# Side-chain swaps in a minibinder against a Cellulomonas discoidin domain-containing protein

The target is a discoidin domain-containing protein from Cellulomonas, possibly a single domain of it.

Target sequence: MGRLVDGDPATSWYTHTYNRPDYAGFKDAVGLAITLQAPATVTAITLDVNGSGGAVEVRSTDAANPTAGDVLASGALAPQTVLTLSQPTETQSIVLWFPSLAQTPDGQNRIEISNLSVS

Starting binder: QLRLRLEPVEAETKLGQPVTLTFIFDGPARRFGPLRVTLPDGTVLTITSEPDPNDPDRFIPRARVN

The two are predicted to dock like this:
Amino acid sequence: MGRLVDGDPATSWYTHTYNRPDYAGFKDAVGLAITLQAPATVTAITLDVNGSGGAVEVRSTDAANPTAGDVLASGALAPQTVLTLSQPTETQSIVLWFPSLAQTPDGQNRIEISNLSVS
Amino acid sequence: QLRLRLEPVEAETKLGQPVTLTFIFDGPARRFGPLRVTLPDGTVLTITSEPDPNDPDRFIPRARVN
């Protein structure tokens, strides 16, 4: 358990580290958009996270409009975070939006993700 | 008024279909290791970063199909 290397800093996508979980009041959030050529049916998003807390929201929208439309799933981050959409959704574009930072195990306010799955 | 950066990364699925991942950052990206992304059709992408030769504080994301 404690010797797993999936949390290796060189193998993770991560945000800047902030003094506070609310981006120190200067930013609203960060995000990741995935845009396909043709629609796919999406039922769940899974994240492997180094840390916990904060918040993530899933929407059927695009990077230019990251908070448009309904939140299809949301929650706090956990080391294995599973976000089940409220219903199977046919979409070409999904945005993960992180309105609040997680904490790493050593107490830093940042989001570190090593794996993301869209299913 | 957000000052986020949009960093689009172009890739292809295992069947050759275009896919774009767009990172929405709160400033210049720092070095990051591979992010594995699995798409609904089973395609696995690995996203890495490279230094921007024109901006010492920025790393450019790159994608490849595994």

All structures and binding outcomes here are computer predictions, not measurements.

## T to V at position 22, I to T at position 24

Binder T22 and I24 pair with the target's backbone and touch its A63, while I24 also reaches target W97. Predicted affinity falls sharply from the starting baseline. The pairing survives, but T24 loses A63 and W97. V22 keeps the old contacts, so lost hydrophobic contact at 24 is the likelier cause.

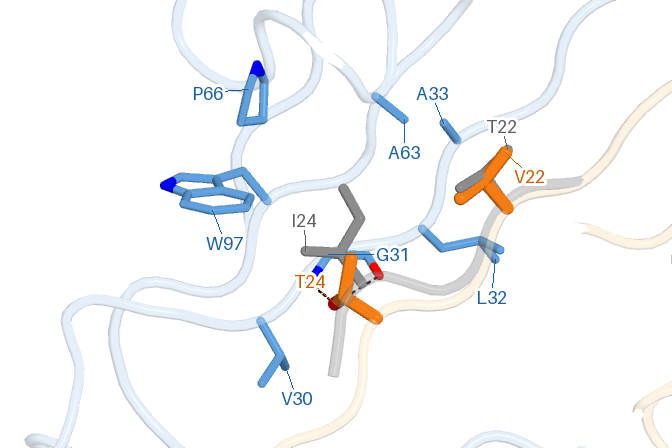
The swaps to V22 and T24 near target A63 and W97, with old side chains gray, new ones orange and target residues blue. Dashes in these pictures mark polar contacts in a single prediction; a bond that most other predictions lack is treated as absent in the text.

## R to Y at position 3, L to F at position 39

Binder R3 has no stable contact, and L39 grazes target I34 and V118. The mutant comes out far behind in the prediction. Y3 stays unengaged, F39 presses against target I34 and L36, and binder P40 loses target A40. The ring may crowd this strand.

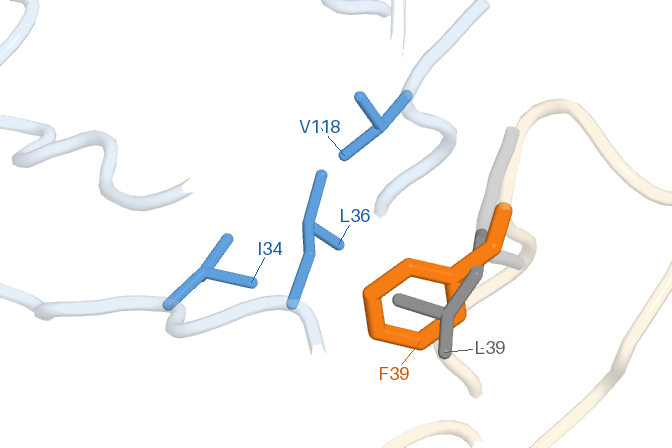
The swap to F39, with target I34, L36 and V118.

## G to P at position 33, L to Y at position 39

Binder G33 shares a backbone hydrogen bond with target S12, while L39 makes only glancing contact. Computed binding goes down steeply. No reliable pose emerges, though proline's rigidity and missing amide hydrogen could disrupt the loop.

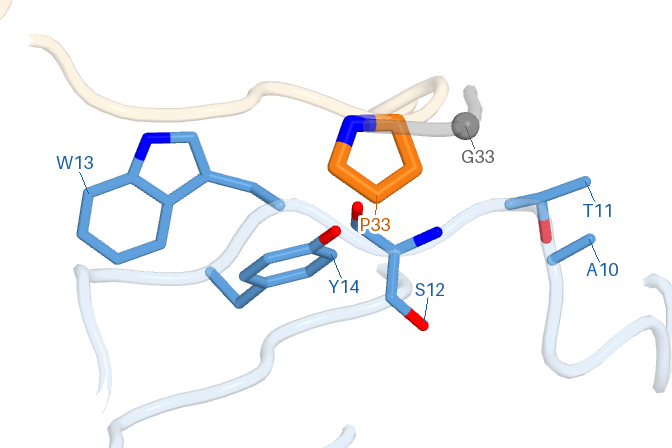
The swap to P33, with target S12 and W13.

## L to I at position 2, F to M at position 23

Binder L2 touches target D28, and F23 rests against target W13 and L32. Predicted affinity is lower. Both replacements keep those partners, and I2 adds target A29, so the contacts leave the drop unexplained.

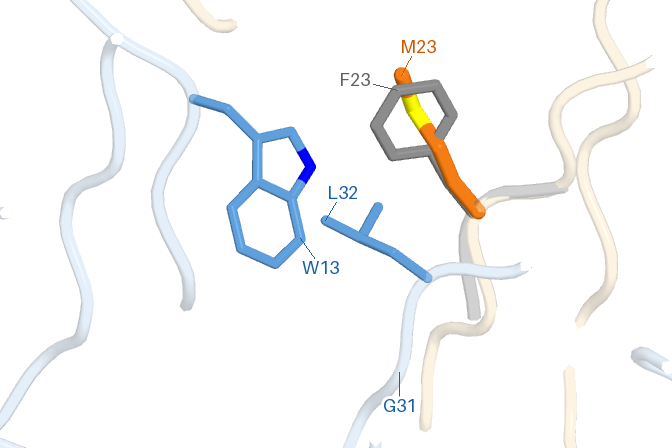
The swap to M23, with target W13 and L32.

## R to S at position 30, R to H at position 36

Binder R30 meets target H16, and R36 lies against target N115. Predicted affinity is essentially unchanged, and the baseline stays. Both contacts fade, but H36 keeps the backbone bonds to target S114 and L116, which may matter more.

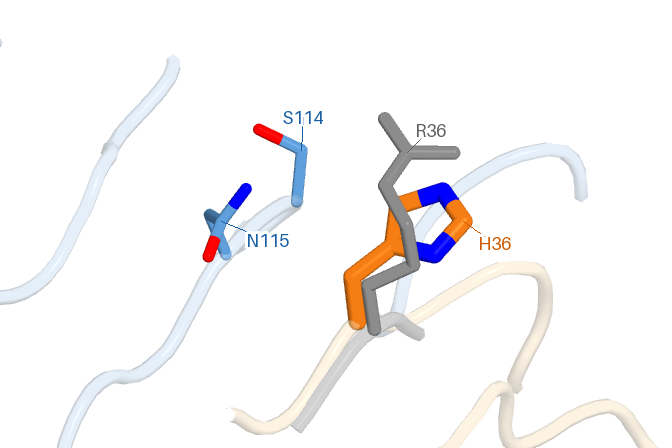
The swap to H36, with target S114 and N115.

## L to E at position 6, F to L at position 23

Binder L6 skims target A63, and F23 touches target W13 and L32. The pair is expected to hurt binding. E6 settles against A63, while L23 loses W13. Both mutants lacking F23 trail, suggesting that its ring is useful, though neither isolates it.

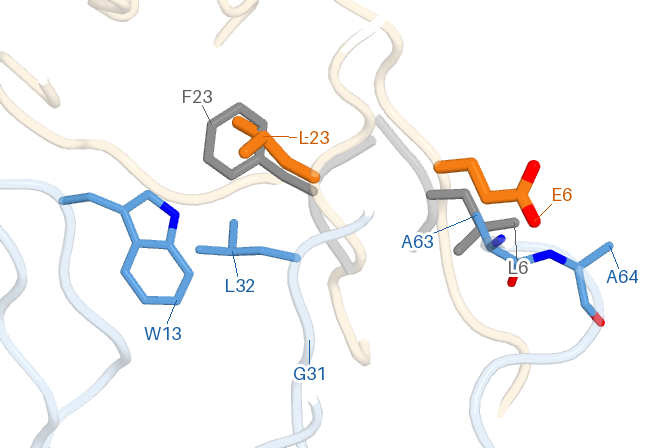
The swaps to E6 and L23, with target W13, L32 and A63.

## L to F at position 6, I to M at position 24

Binder L6 brushes target A63, while I24 covers target G31, A63 and W97. Computed binding holds about level, so neither swap is kept. F6 leans on A63, and M24 trades W97 for target L32, A33 and P66, perhaps an even hydrophobic exchange.

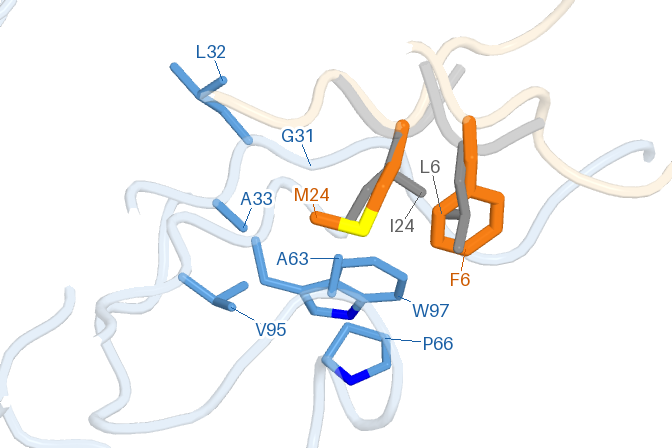
The swaps to F6 and M24, with target A63, P66 and W97.

## I to W at position 24, L to M at position 39

Binder I24 sits against target A63 and W97, and L39 lightly meets target I34. The mutant comes out behind in the prediction. Both new residues touch more of the target, but binder L4 moves from target W97 to K27. Tryptophan's bulk may displace its neighbors.

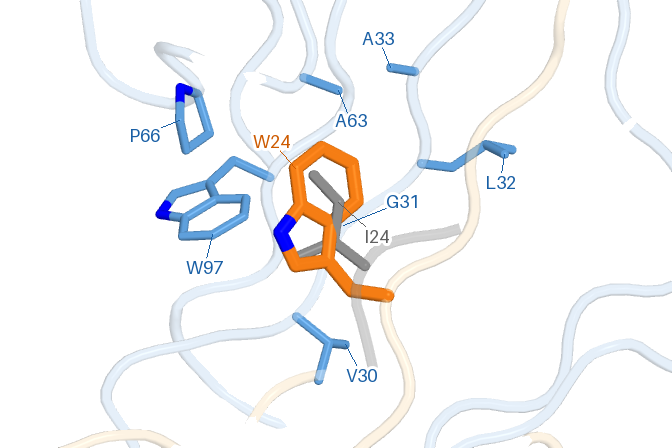
The swap to W24, with target V30, P66 and W97.

## I to Y at position 24, D to S at position 26

Binder I24 pairs with target G31, and D26 touches target K27. Predicted affinity is much lower. Y24 pairs with target A33 instead, S26 bonds to the backbone of target A29, and binder positions 4 and 24 lose target W97. The strand appears to slip out of register.

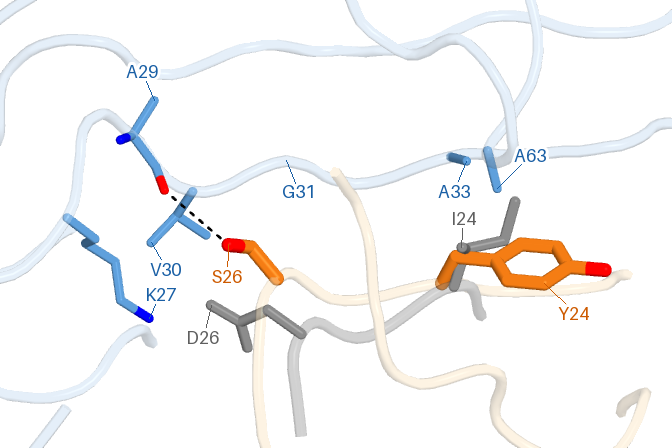
The swaps to Y24 and S26 near target A29 and A33, with the old binder overlaid on the new pose.

## L to F at position 2, F to L at position 25

Binder L2, in a loop, touches target D28, and F25, on the second strand, meets target W13. Predicted affinity rises, and this mutant becomes the baseline. F2 only grazes target F26, as L25 does target W13 and V30. These lighter contacts do not explain the gain.

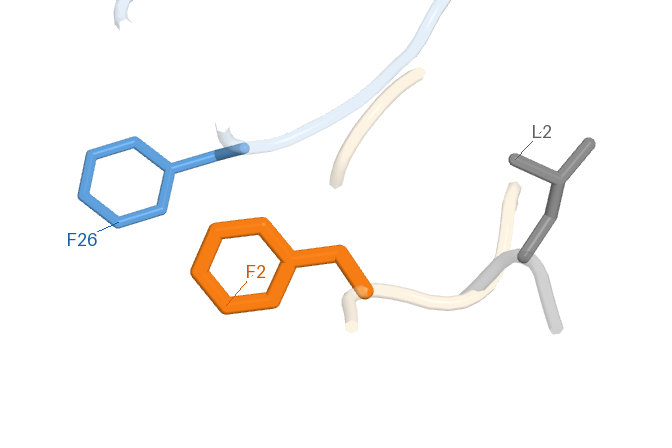
The swap to F2 near target F26, with the old binder overlaid on the new pose.

## L to D at position 21, I to N at position 24

Binder L21 lies against target I34, and I24 against target A63 and W97. Computed binding goes far down. The pose shifts: D21 forms a salt bridge with target K27, N24 meets target Y14, and the binder's first strand now pairs with target A33 and T35. Polar side chains probably suit the original hydrophobic site poorly.

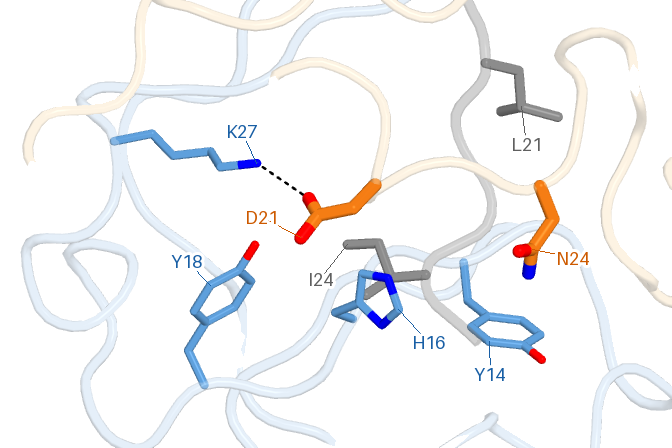
The swaps to D21 and N24 near target Y14 and K27, with the old binder overlaid on the new pose.

## P to Y at position 18, D to N at position 26

Binder P18 pairs with target Q37, while D26 hydrogen-bonds to target Y18 and touches K27. The prediction is roughly a tie, leaving the baseline in place. In a shifted pose, the new tyrosine still bonds to Q37, N26 meets target D28, and binder F23 and F32 leave target W13. Gains and losses may cancel.

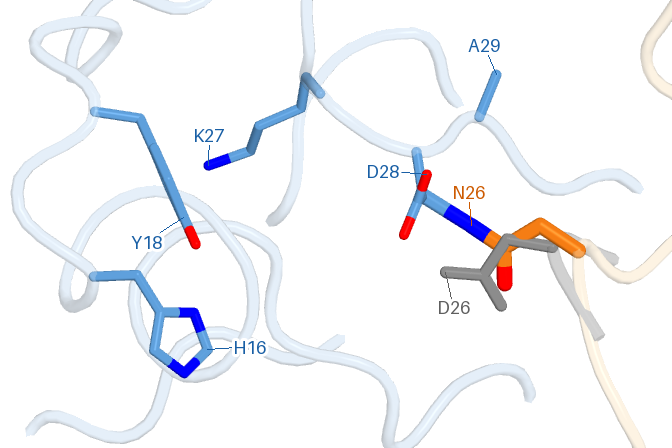
The swap to N26, with target Y18, K27 and D28.

## Q to R at position 1, F to M at position 2

Binder Q1 has no lasting partner, and F2 skims target F26. The mutant comes out ahead in the prediction, and both swaps join the baseline. R1 remains free, M2 brushes target R3, and binder P34 loses target T11. The contacts offer no clear reason for the improvement.

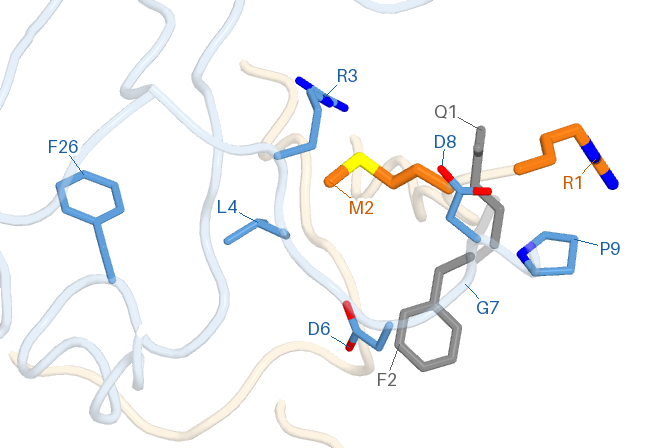
The swaps to R1 and M2, with target R3 and F26.

## R to Q at position 1, P to R at position 34

Binder R1 makes no consistent contact, and P34 just reaches target S114. Predicted affinity falls. Q1 is also unengaged, while R34 gains a backbone bond to target W13. Losing proline's stiffness or the charge at position 1 may outweigh that bond.

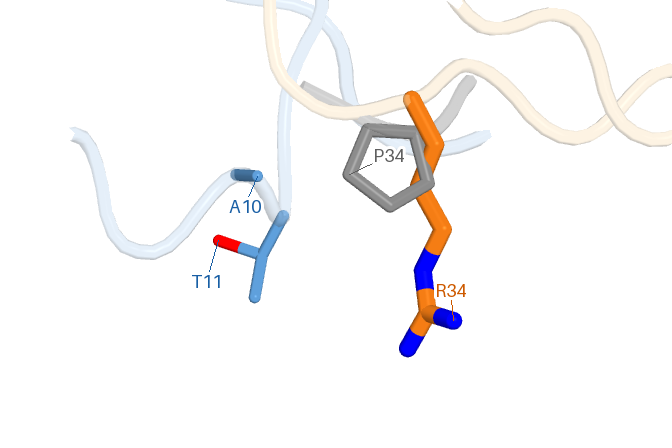
The swap to R34 near target A10 and T11, with the old binder overlaid on the new pose.

## R to Y at position 36, L to E at position 39

Binder R36 rests on target N115, and L39 grazes target I34 and V118. These swaps are expected to hurt binding badly. Y36 keeps the old contacts, but E39 bonds to the backbone of target Q37, which binder P18 releases. Glutamate may disturb the neighboring strand's pairing.

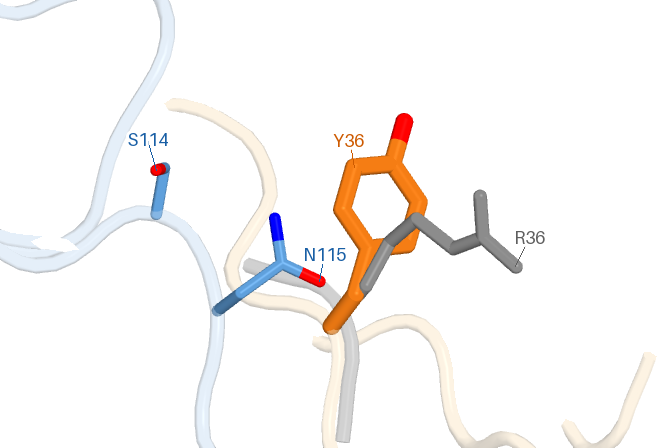
The swap to Y36 near target S114 and N115, with the old binder overlaid on the new pose.

## I to M at position 24, P to V at position 40

Binder I24 now touches target V30, G31, A63 and W97, and P40 meets target A40 and V118. Computed binding goes down. Despite new contacts, M24 loses V30 and W97, while V40 gains a backbone bond to V118 but loses A40. M24 appears in an earlier neutral mutant, which hints at V40 as the cause, although the baseline differs.

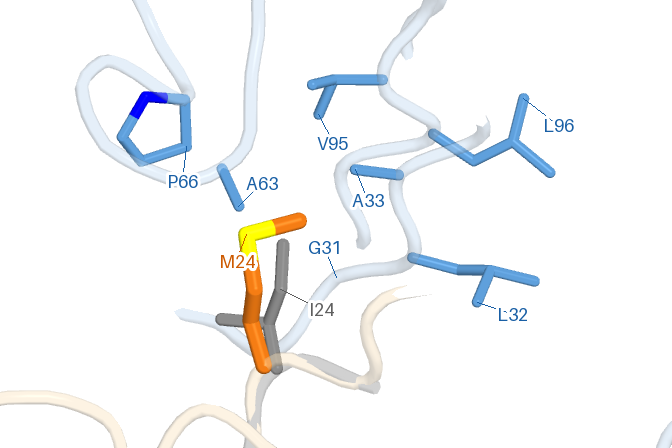
The swap to M24 near target A63, P66 and V95, with the old binder overlaid on the new pose.

## F to E at position 32, L to V at position 35

Binder F32 brushes target G25, and L35 nestles against target I113, S114 and N115. Predicted affinity is far lower. The binder cannot be placed with confidence, so the added charge and the shorter side chain are only possible causes.

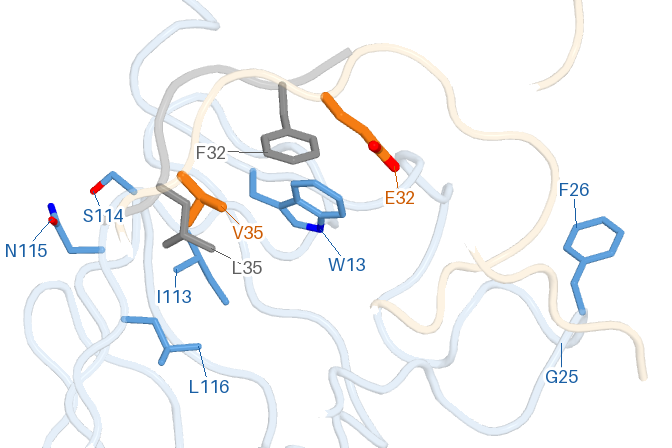
The swaps to E32 and V35, with target G25, I113 and N115.

## The resulting design and what the predictions favor

Best design overall: RMRLRLEPVEAETKLGQPVTLTFILDGPARRFGPLRVTLPDGTVLTITSEPDPNDPDRFIPRARVN

It carries Q to R at position 1, L to M at position 2 and F to L at position 25. Its predicted affinity is far higher than the starting binder's, and its interface is modelled with confidence. Binder F23 now touches target F26 and L32, L25 meets target A29, and R30 forms a salt bridge with target D28.

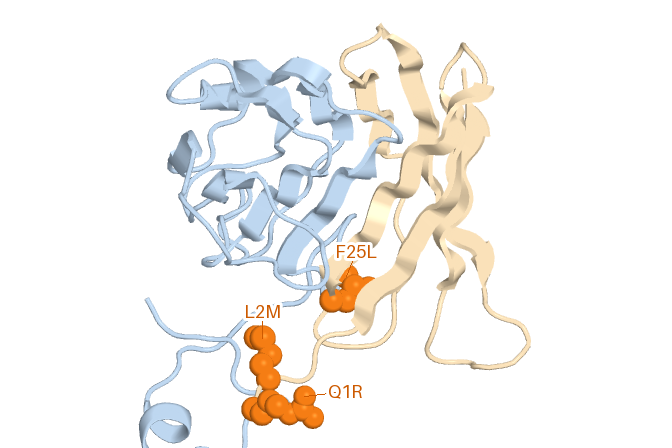
The final complex, with the target pale blue, the binder pale orange and changed side chains as orange spheres.

The predictions favor a binder that pairs two strands with the target's backbone. Binder positions 18, 20, 22 and 24 run along target Q37 to V30, and positions 36 and 38 along target S114 to V118. Hydrophobic side chains accompany that pairing at binder V19, L21, F23, I24, L35 and V37.

Because the swaps come in pairs, preferences at single positions are inferences. Position 24 appears to want a medium-sized hydrophobic residue, 23 an aromatic ring, and 39 leucine despite its light contact. R1, M2 and L25 are favored as a set, while 30 and 36 tolerate serine and histidine. The predictions argue against polar residues at 21 and 24, large rings at 24 and 39, glutamate at 32 or 39, and replacing G33, P34, L35 or P40. Extra contacts alone do not reliably raise predicted affinity.